Researcher: The target is a SWIM zinc finger family protein from an unclassified Endozoicomonas.

Target sequence: MHSLNPDLIDLFRAKTAQRGVDYFRRNKVISLELDDETGILSGQVKGSEGRVYLVDIELNPYPDDPAEDAVSGTCTCPIQFNCKHVCALMLRAEKHFGRGSN

Starting nanobody, numbered sequentially: QVQLQESGGGLVQAGGSLRLSCAASGTISIFSPMGWYRQAPGKERELVASIALGIRTYYADSVKGRFTISRDNAKNTVYLQMNSLKPEDTAVYYCAVYRLSIGGYRPPEHYWGQGTQVTVSS

Co-folded model of the target and the binder:
Amino acid sequence: MHSLNPDLIDLFRAKTAQRGVDYFRRNKVISLELDDETGILSGQVKGSEGRVYLVDIELNPYPDDPAEDAVSGTCTCPIQFNCKHVCALMLRAEKHFGRGSN
Amino acid sequence: QVQLQESGGGLVQAGGSLRLSCAASGTISIFSPMGWYRQAPGKERELVASIALGIRTYYADSVKGRFTISRDNAKNTVYLQMNSLKPEDTAVYYCAVYRLSIGGYRPPEHYWGQGTQVTVSS
């Protein structure tokens, strides 16, 4: 039940992943939406002091594009890129879409 | 440490259909794209179709409207439904997983299956 996908966890630096997992488990991800037309996954993540950050994750389904990461995560928090909020949203999406075929 | 096993290849007459399957062992995030490549004798390997999140797809122009990729995330399995097959589709078809990086933290890795032969006779 609480097992997390290690392939996703290993995407991030250990400290970022630890914080993202904490946020995911504490239900800090409060919305998740996939735009079918653009392939952008979006969500809201609660931060400290009651702030809410907007996270966007863009997917590239071209697995052999050498110039780009297949995943690009942006956030309105001061870190802006590949932060714990991005990690938390990805974990939420993994749970949502990974279970959708059950 | 991901292993990929293709199945479903074979010999079929032009106009026929085949469905390829590729089962992945190991743990793969839904964010890692899975796809199909093909290589005909004397030609370079080419991307045929790929899928991420079970919904975001890409198709080579030569197969659009004829081939459909899908993914069962619970089984870590990707499928390629090939309809209206032509002799030009004859190739070894390879399943691939692009185990991605983000922000360059870890290098991306490609995992390849051993391939399955598809032969379309006229």

Modeller: All structures and binding effects here are computed, and only experiments could confirm them.

Researcher: What does the nanobody change P33T, in CDR1, do?

Modeller: It is predicted to be neutral, so the starting design remains the parent. Pro33 rests against target Pro61 and Ala70, whereas threonine meets target Pro63. Binder Arg106 also loses its bonds to target Asp7, at no apparent net cost.

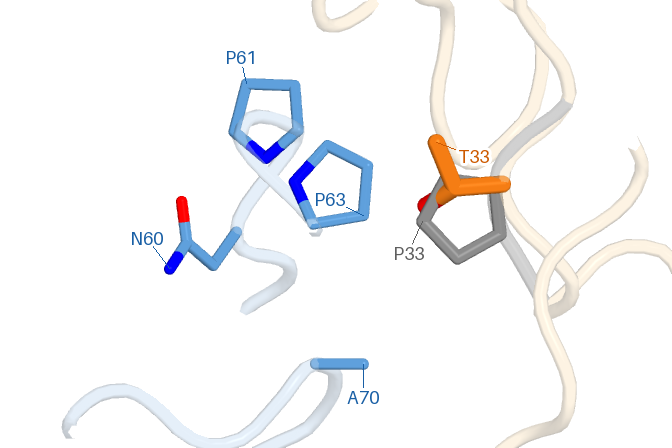
P33T near target Pro61, Pro63 and Ala70, with the old side chain gray, the new one orange and target residues blue. Only one of the repeated predictions is pictured each time, with dashes for its possible hydrogen bonds; the text counts only contacts that most of the models share.

Researcher: What about Y98S+Y105K in CDR3?

Modeller: The ranking is about the same, and the parent stays. Ser98 keeps target Pro63 but gives up Ala70, and Lys105 only grazes target Phe12 and Arg13, where tyrosine sits snugly. A new backbone hydrogen bond from binder Gly104 to target Asp69 may compensate.

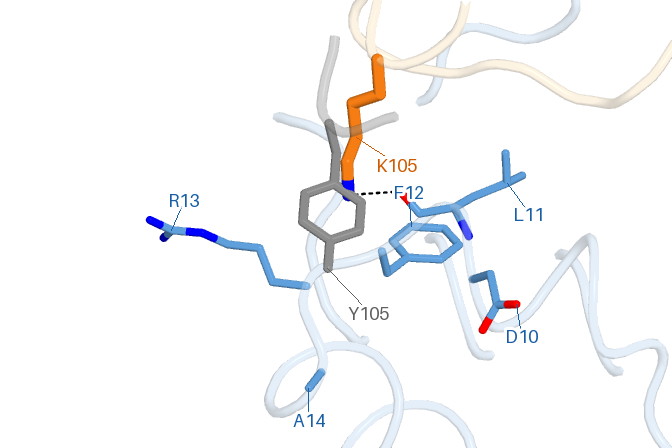
Y105K beside target Asp10, Leu11, Phe12 and Arg13.

Researcher: And S29A+I30L+P33V, all in CDR1?

Modeller: The modelled interaction gets weaker, so they are dropped. Leu30 reproduces isoleucine's contacts, and Val33 trades target Ala70 for Pro63. Ala29 lacks the hydroxyl that bonds to target Glu94, a plausible cost, though this step cannot separate the changes.

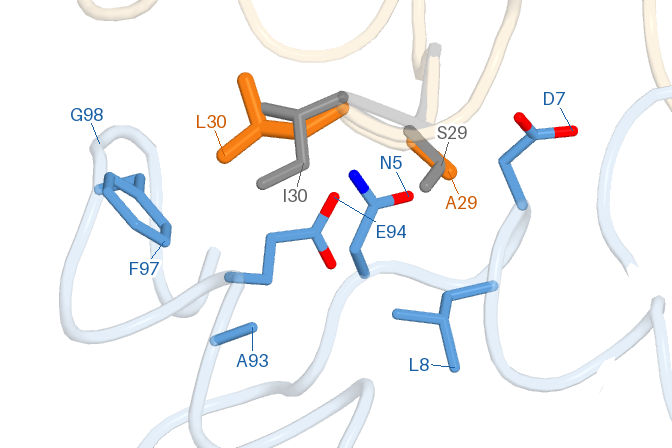
S29A and I30L near target Asp7, Leu8, Glu94 and Phe97.

Researcher: How does S29M+L53G+Y98R fare?

Modeller: It ranks worse than the parent. Arg98 gains hydrogen bonds to the target backbone at Tyr62, Pro63 and Glu68. However, Met29 loses serine's bonds to target Asp7 and Glu94, and Gly53, in CDR2, gives up leucine's hydrophobic contact with target Leu34 and most of that with Leu59.

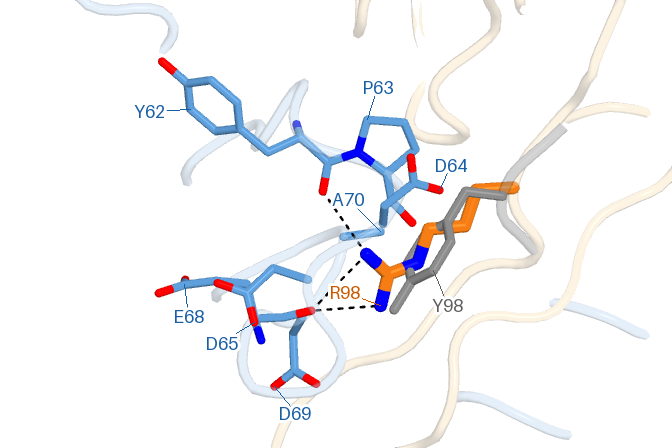
Y98R beside the target loop from Tyr62 to Ala70.

Researcher: What happens with I28M+I30Y+F31S?

Modeller: The predicted effect is strongly negative, and the binder can no longer be placed reliably. In the parent, Phe31 sits among target Leu8, Leu41, Leu59, Val71, Met90 and Ala93. A small polar serine could hardly fill that hydrophobic pocket, which is my main suspicion, although the other changes may contribute.

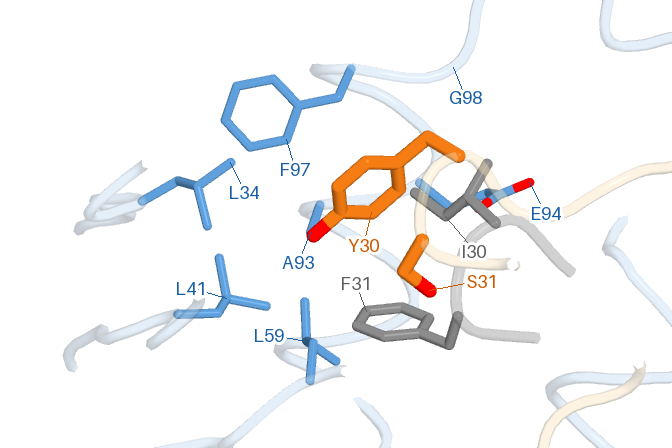
I30Y and F31S with target Leu41, Leu59, Ala93 and Phe97.

Researcher: Next, I28R+S50V+T57V?

Modeller: That is predicted to bind worse. Arg28 adds a backbone bond to target Asp7, but Val50 cannot make serine's hydrogen bond to the backbone of target Pro61. Position 57 has little contact either way. Binder Arg106 also releases target Asp7, though the first step tolerates that.

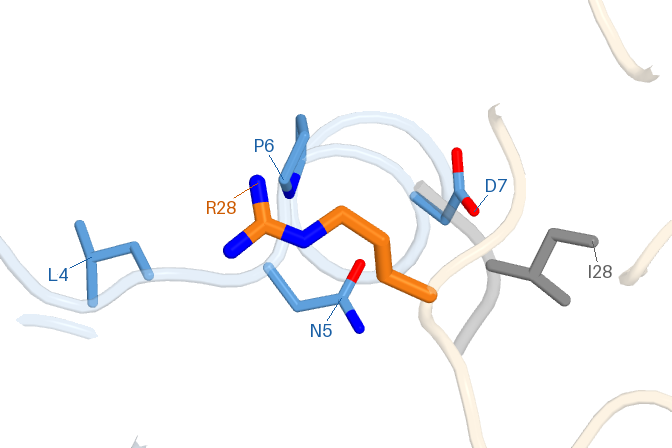
I28R alongside target Asn5, Pro6 and Asp7.

Researcher: What does S29W+H110N give?

Modeller: A weaker modelled interaction, leaving the starting design as the parent. Trp29 lies against target Leu8, Met90 and Glu94 without serine's hydrogen bonds, and binder Phe31 loses target Leu8, perhaps through crowding. Asn110, in CDR3, loses histidine's faint contact with target Pro63 and Asp64.

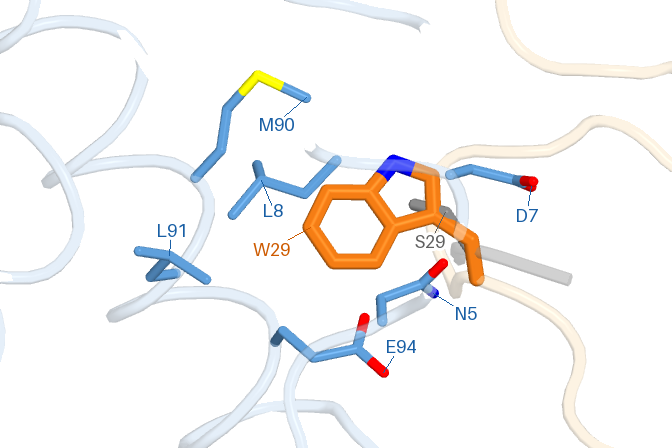
S29W among target Asp7, Leu8, Met90 and Glu94.

Researcher: And L100S alone, in CDR3?

Modeller: This is predicted to be beneficial and becomes the parent. Serine gives up most of leucine's contact with target Leu11 and Val71, but its neighbours gain. Binder Ile102 forms a main-chain hydrogen bond with target Leu11, and binder Tyr105 bonds to the backbone of target Asp10 and Phe12. The smaller residue may let the loop settle closer.

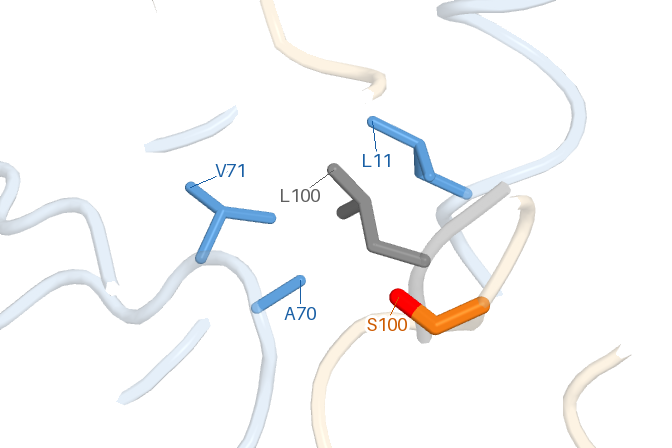
L100S near target Leu11, Ala70 and Val71.

Researcher: On that parent, what about I28Y+S101D+G103D?

Modeller: It ranks worse and is set aside. Tyr28 makes a backbone bond to target Asn5, and Asp103 swaps glycine's backbone bond to target Asp69 for a salt bridge with target Arg13. Binder Ser32 loses its bond to target Asp7. Asp101, like serine, makes little contact, but brings negative charge near target Asp10, which may be unfavorable.

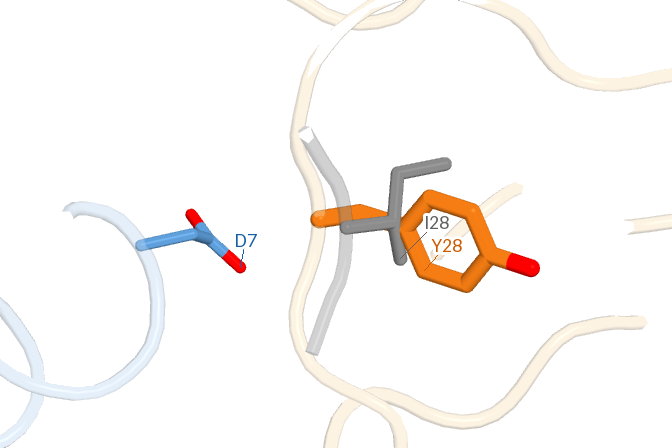
I28Y with target Asp7.

Researcher: How about S32G+Y105R?

Modeller: The modelled interaction gets much weaker. Gly32 has no side chain to bond with target Asp7. Arg105 still lies against target Phe12 and Arg13, but loses tyrosine's hydrogen bonds to the target backbone and puts a positive charge beside Arg13. Lost bonds and repulsion could both matter.

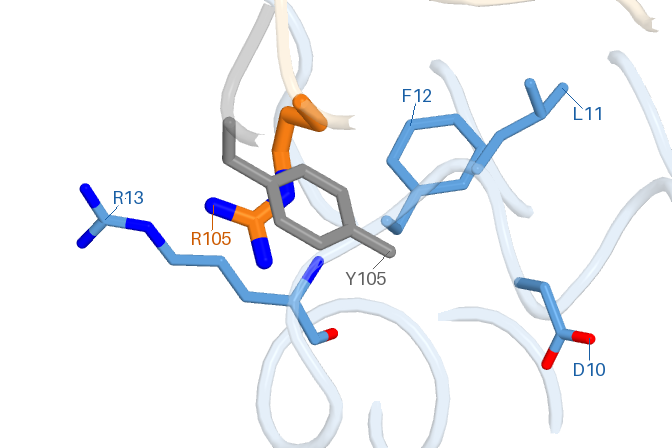
Y105R next to target Asp10, Leu11, Phe12 and Arg13.

Researcher: What does I102M do?

Modeller: Its predicted effect is neutral, so it is not kept. Methionine retains isoleucine's contacts with target Leu11, Phe12, Val71, Ser72 and Asn82, and reaches Met90 too. The main-chain bond to Leu11 disappears, along with binder Tyr105's hydrogen bonds, so gains and losses may cancel.

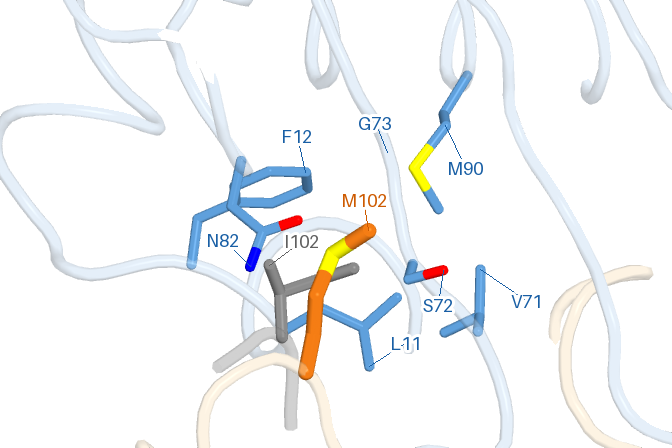
I102M among target Leu11, Phe12, Val71, Asn82 and Met90.

Researcher: And S32R+A52I+L53G, across CDR1 and CDR2?

Modeller: The combination is predicted to bind better and is the new parent. Where serine only hydrogen-bonds to target Asp7, Arg32 forms salt bridges with Asp7 and Asp10 and leans on target Leu11, suiting this acidic helix. Ile52 adds target Ala70 to alanine's contacts with Leu59 and Pro61. Gly53 again sheds leucine's contacts, so it may simply be tolerated.

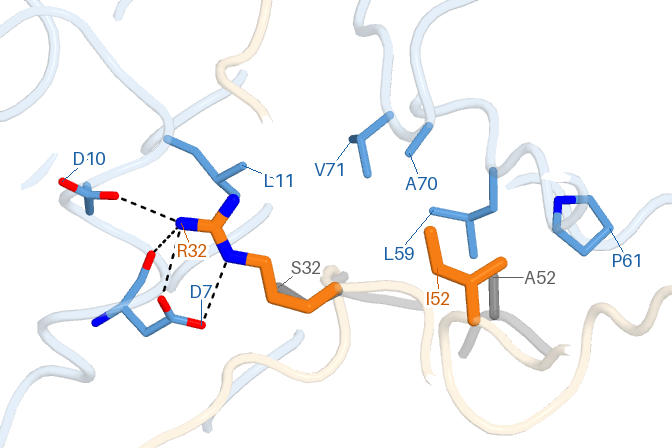
S32R and A52I with target Asp7, Asp10, Leu59, Pro61 and Ala70.

Researcher: What follows from F31W+Y98W+H110R?

Modeller: It ranks far worse, and the contacts do not fully explain why. Trp31 adds target Leu11 and Ile57 and bonds to the Met90 backbone, while Arg110 turns a hydrogen bond with target Asp64 into a salt bridge. Trp98 loses target Ala70 and tyrosine's bond to the Pro63 backbone, and binder Arg99 loses its salt bridge to target Asp7. The larger rings may fit poorly.

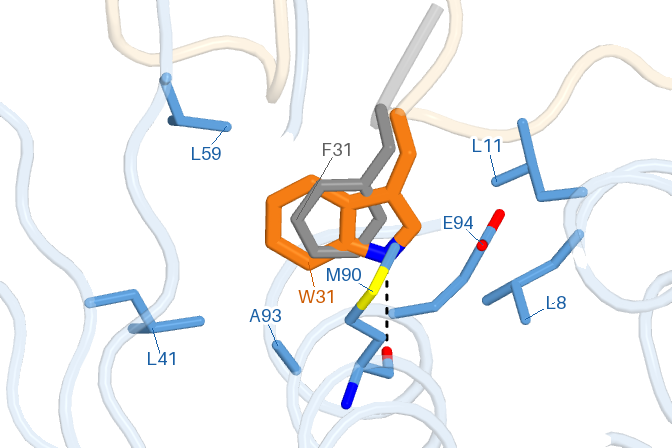
F31W surrounded by target Leu8, Leu11, Leu41, Leu59 and Met90.

Researcher: What about G53A+I102M?

Modeller: The modelled interaction gets stronger, and both changes join the parent. Ala53, like glycine, only brushes target Leu59, but nearby binder Ile55 gains target Leu41. Met102 reaches target Met90, this time keeping the main-chain bond to target Leu11. Since I102M alone is neutral on the earlier parent, the gain may depend on alanine or the intervening changes.

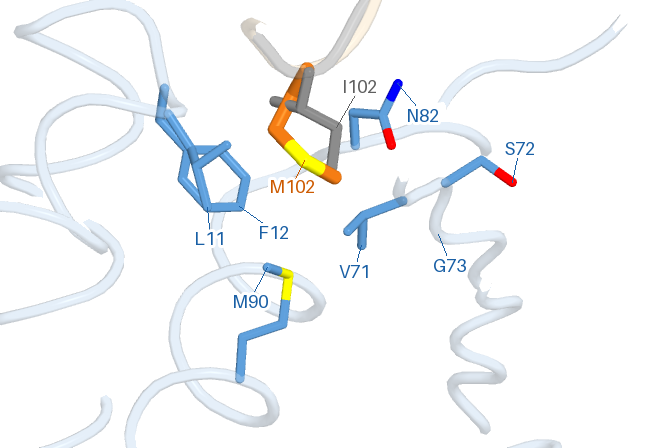
I102M with target Leu11, Phe12, Val71, Ser72 and Met90.

Researcher: And R32N+M102F?

Modeller: That is predicted to be strongly deleterious. Asn32 hydrogen-bonds to target Asp7, but without a charge it cannot keep arginine's salt bridges. Phe102 loses target Ser72 and the main-chain bond to Leu11, perhaps because a rigid ring adapts less well than methionine. Binder Tyr98 also lets go of target Asp64.

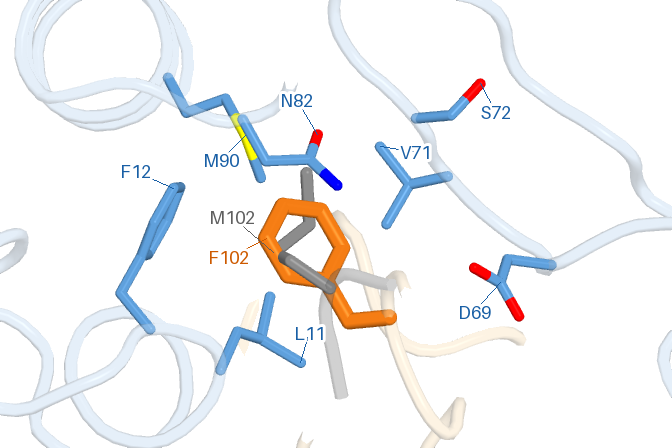
M102F near target Leu11, Phe12, Val71, Ser72 and Met90.

Researcher: What does R56N do in CDR2?

Modeller: The predicted effect is negative, although asparagine keeps arginine's bond to the backbone of target Leu59 and its contact with Pro61. The cost may be indirect: binder Ile55 loses target Gly39 and Leu41, and binder Tyr98 shifts its backbone-directed bond from target Asp64 to Pro63. Arg56 stays.

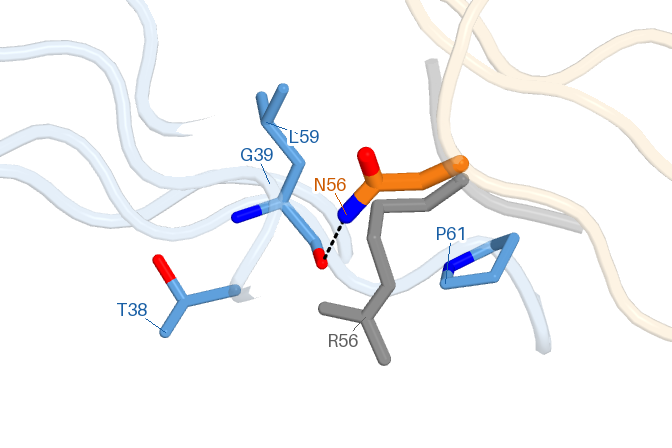
R56N beside target Thr38, Gly39, Leu59 and Pro61.

Researcher: How does S29L+Y98F+Y105F compare?

Modeller: It is predicted to bind far worse. Each change removes a hydroxyl. Leu29 loses the bond to target Glu94, Phe98 loses the bonds to target Asp64 and most other contact, and Phe105 comes away from target Phe12 and Arg13. The hydroxyls may hold these side chains in place, though their separate contributions are unknown.

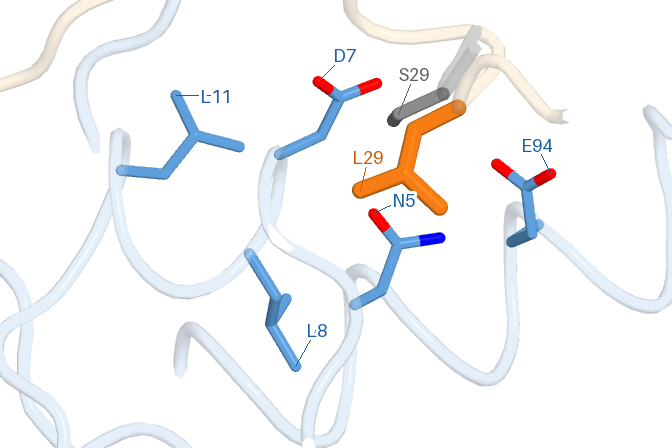
S29L among target Asn5, Asp7, Leu8 and Glu94.

Researcher: And I55L+G103S?

Modeller: That is predicted to be neutral, and the parent stands. Leu55 keeps target Leu34, Leu41 and Leu59 but loses Gly39, while Ser103 gains a hydrogen bond to target Asn82, which glycine only skims.

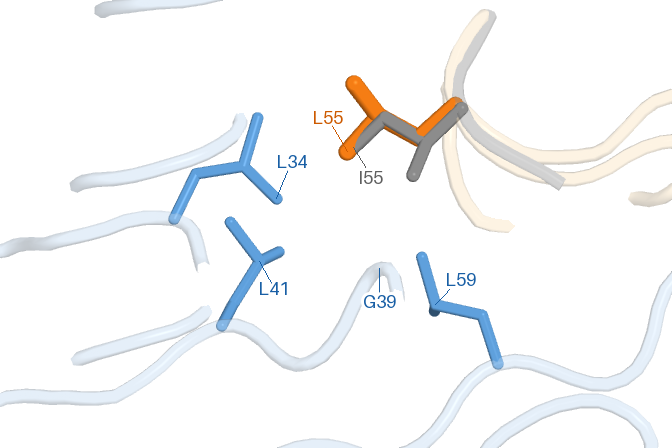
I55L against target Leu34, Gly39, Leu41 and Leu59.

Researcher: Which design comes out best overall?

Modeller: The current parent, carrying S32R+A52I+L53A+L100S+I102M. It ranks far better than the start, with a confidently predicted interface.

Final sequence: QVQLQESGGGLVQAGGSLRLSCAASGTISIFRPMGWYRQAPGKERELVASIIAGIRTYYADSVKGRFTISRDNAKNTVYLQMNSLKPEDTAVYYCAVYRSSMGGYRPPEHYWGQGTQVTVSS

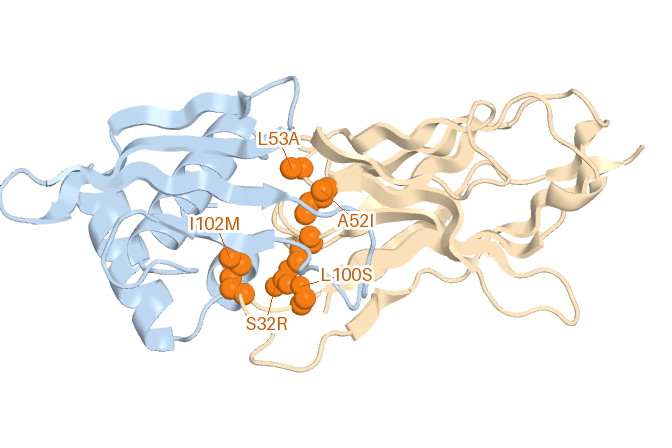
The final complex, with the target pale blue, the binder pale orange and side chains that differ from the start as orange spheres.

Researcher: So what does this target want from a binder?

Modeller: The predictions favor hydrophobic anchors bordered by polar bonds. Binder Phe31 fills the pocket around target Leu8, Leu41 and Met90, and flexible Met102 lies between target Leu11, Val71 and Met90. Aliphatic side chains at binder positions 52 and 55 cover the area around target Leu59, with arginine preferred to asparagine at 56.

Target Asp7 and Asp10 suit positive charge, supplied by binder Arg32, Arg99 and Arg106. A small serine at binder position 100 appears to help CDR3 reach the target backbone. The final model also uses the hydroxyls of binder Ser29, Ser50, Tyr98 and Tyr105, although those tyrosines are replaceable together in the starting design.

The predictions argue against hydrophobic replacements for binder Ser29, serine or tryptophan at 31, phenylalanine at 102 and, in the later designs, arginine at 105 beside target Arg13. Those warnings come from combined changes, so each is an inference.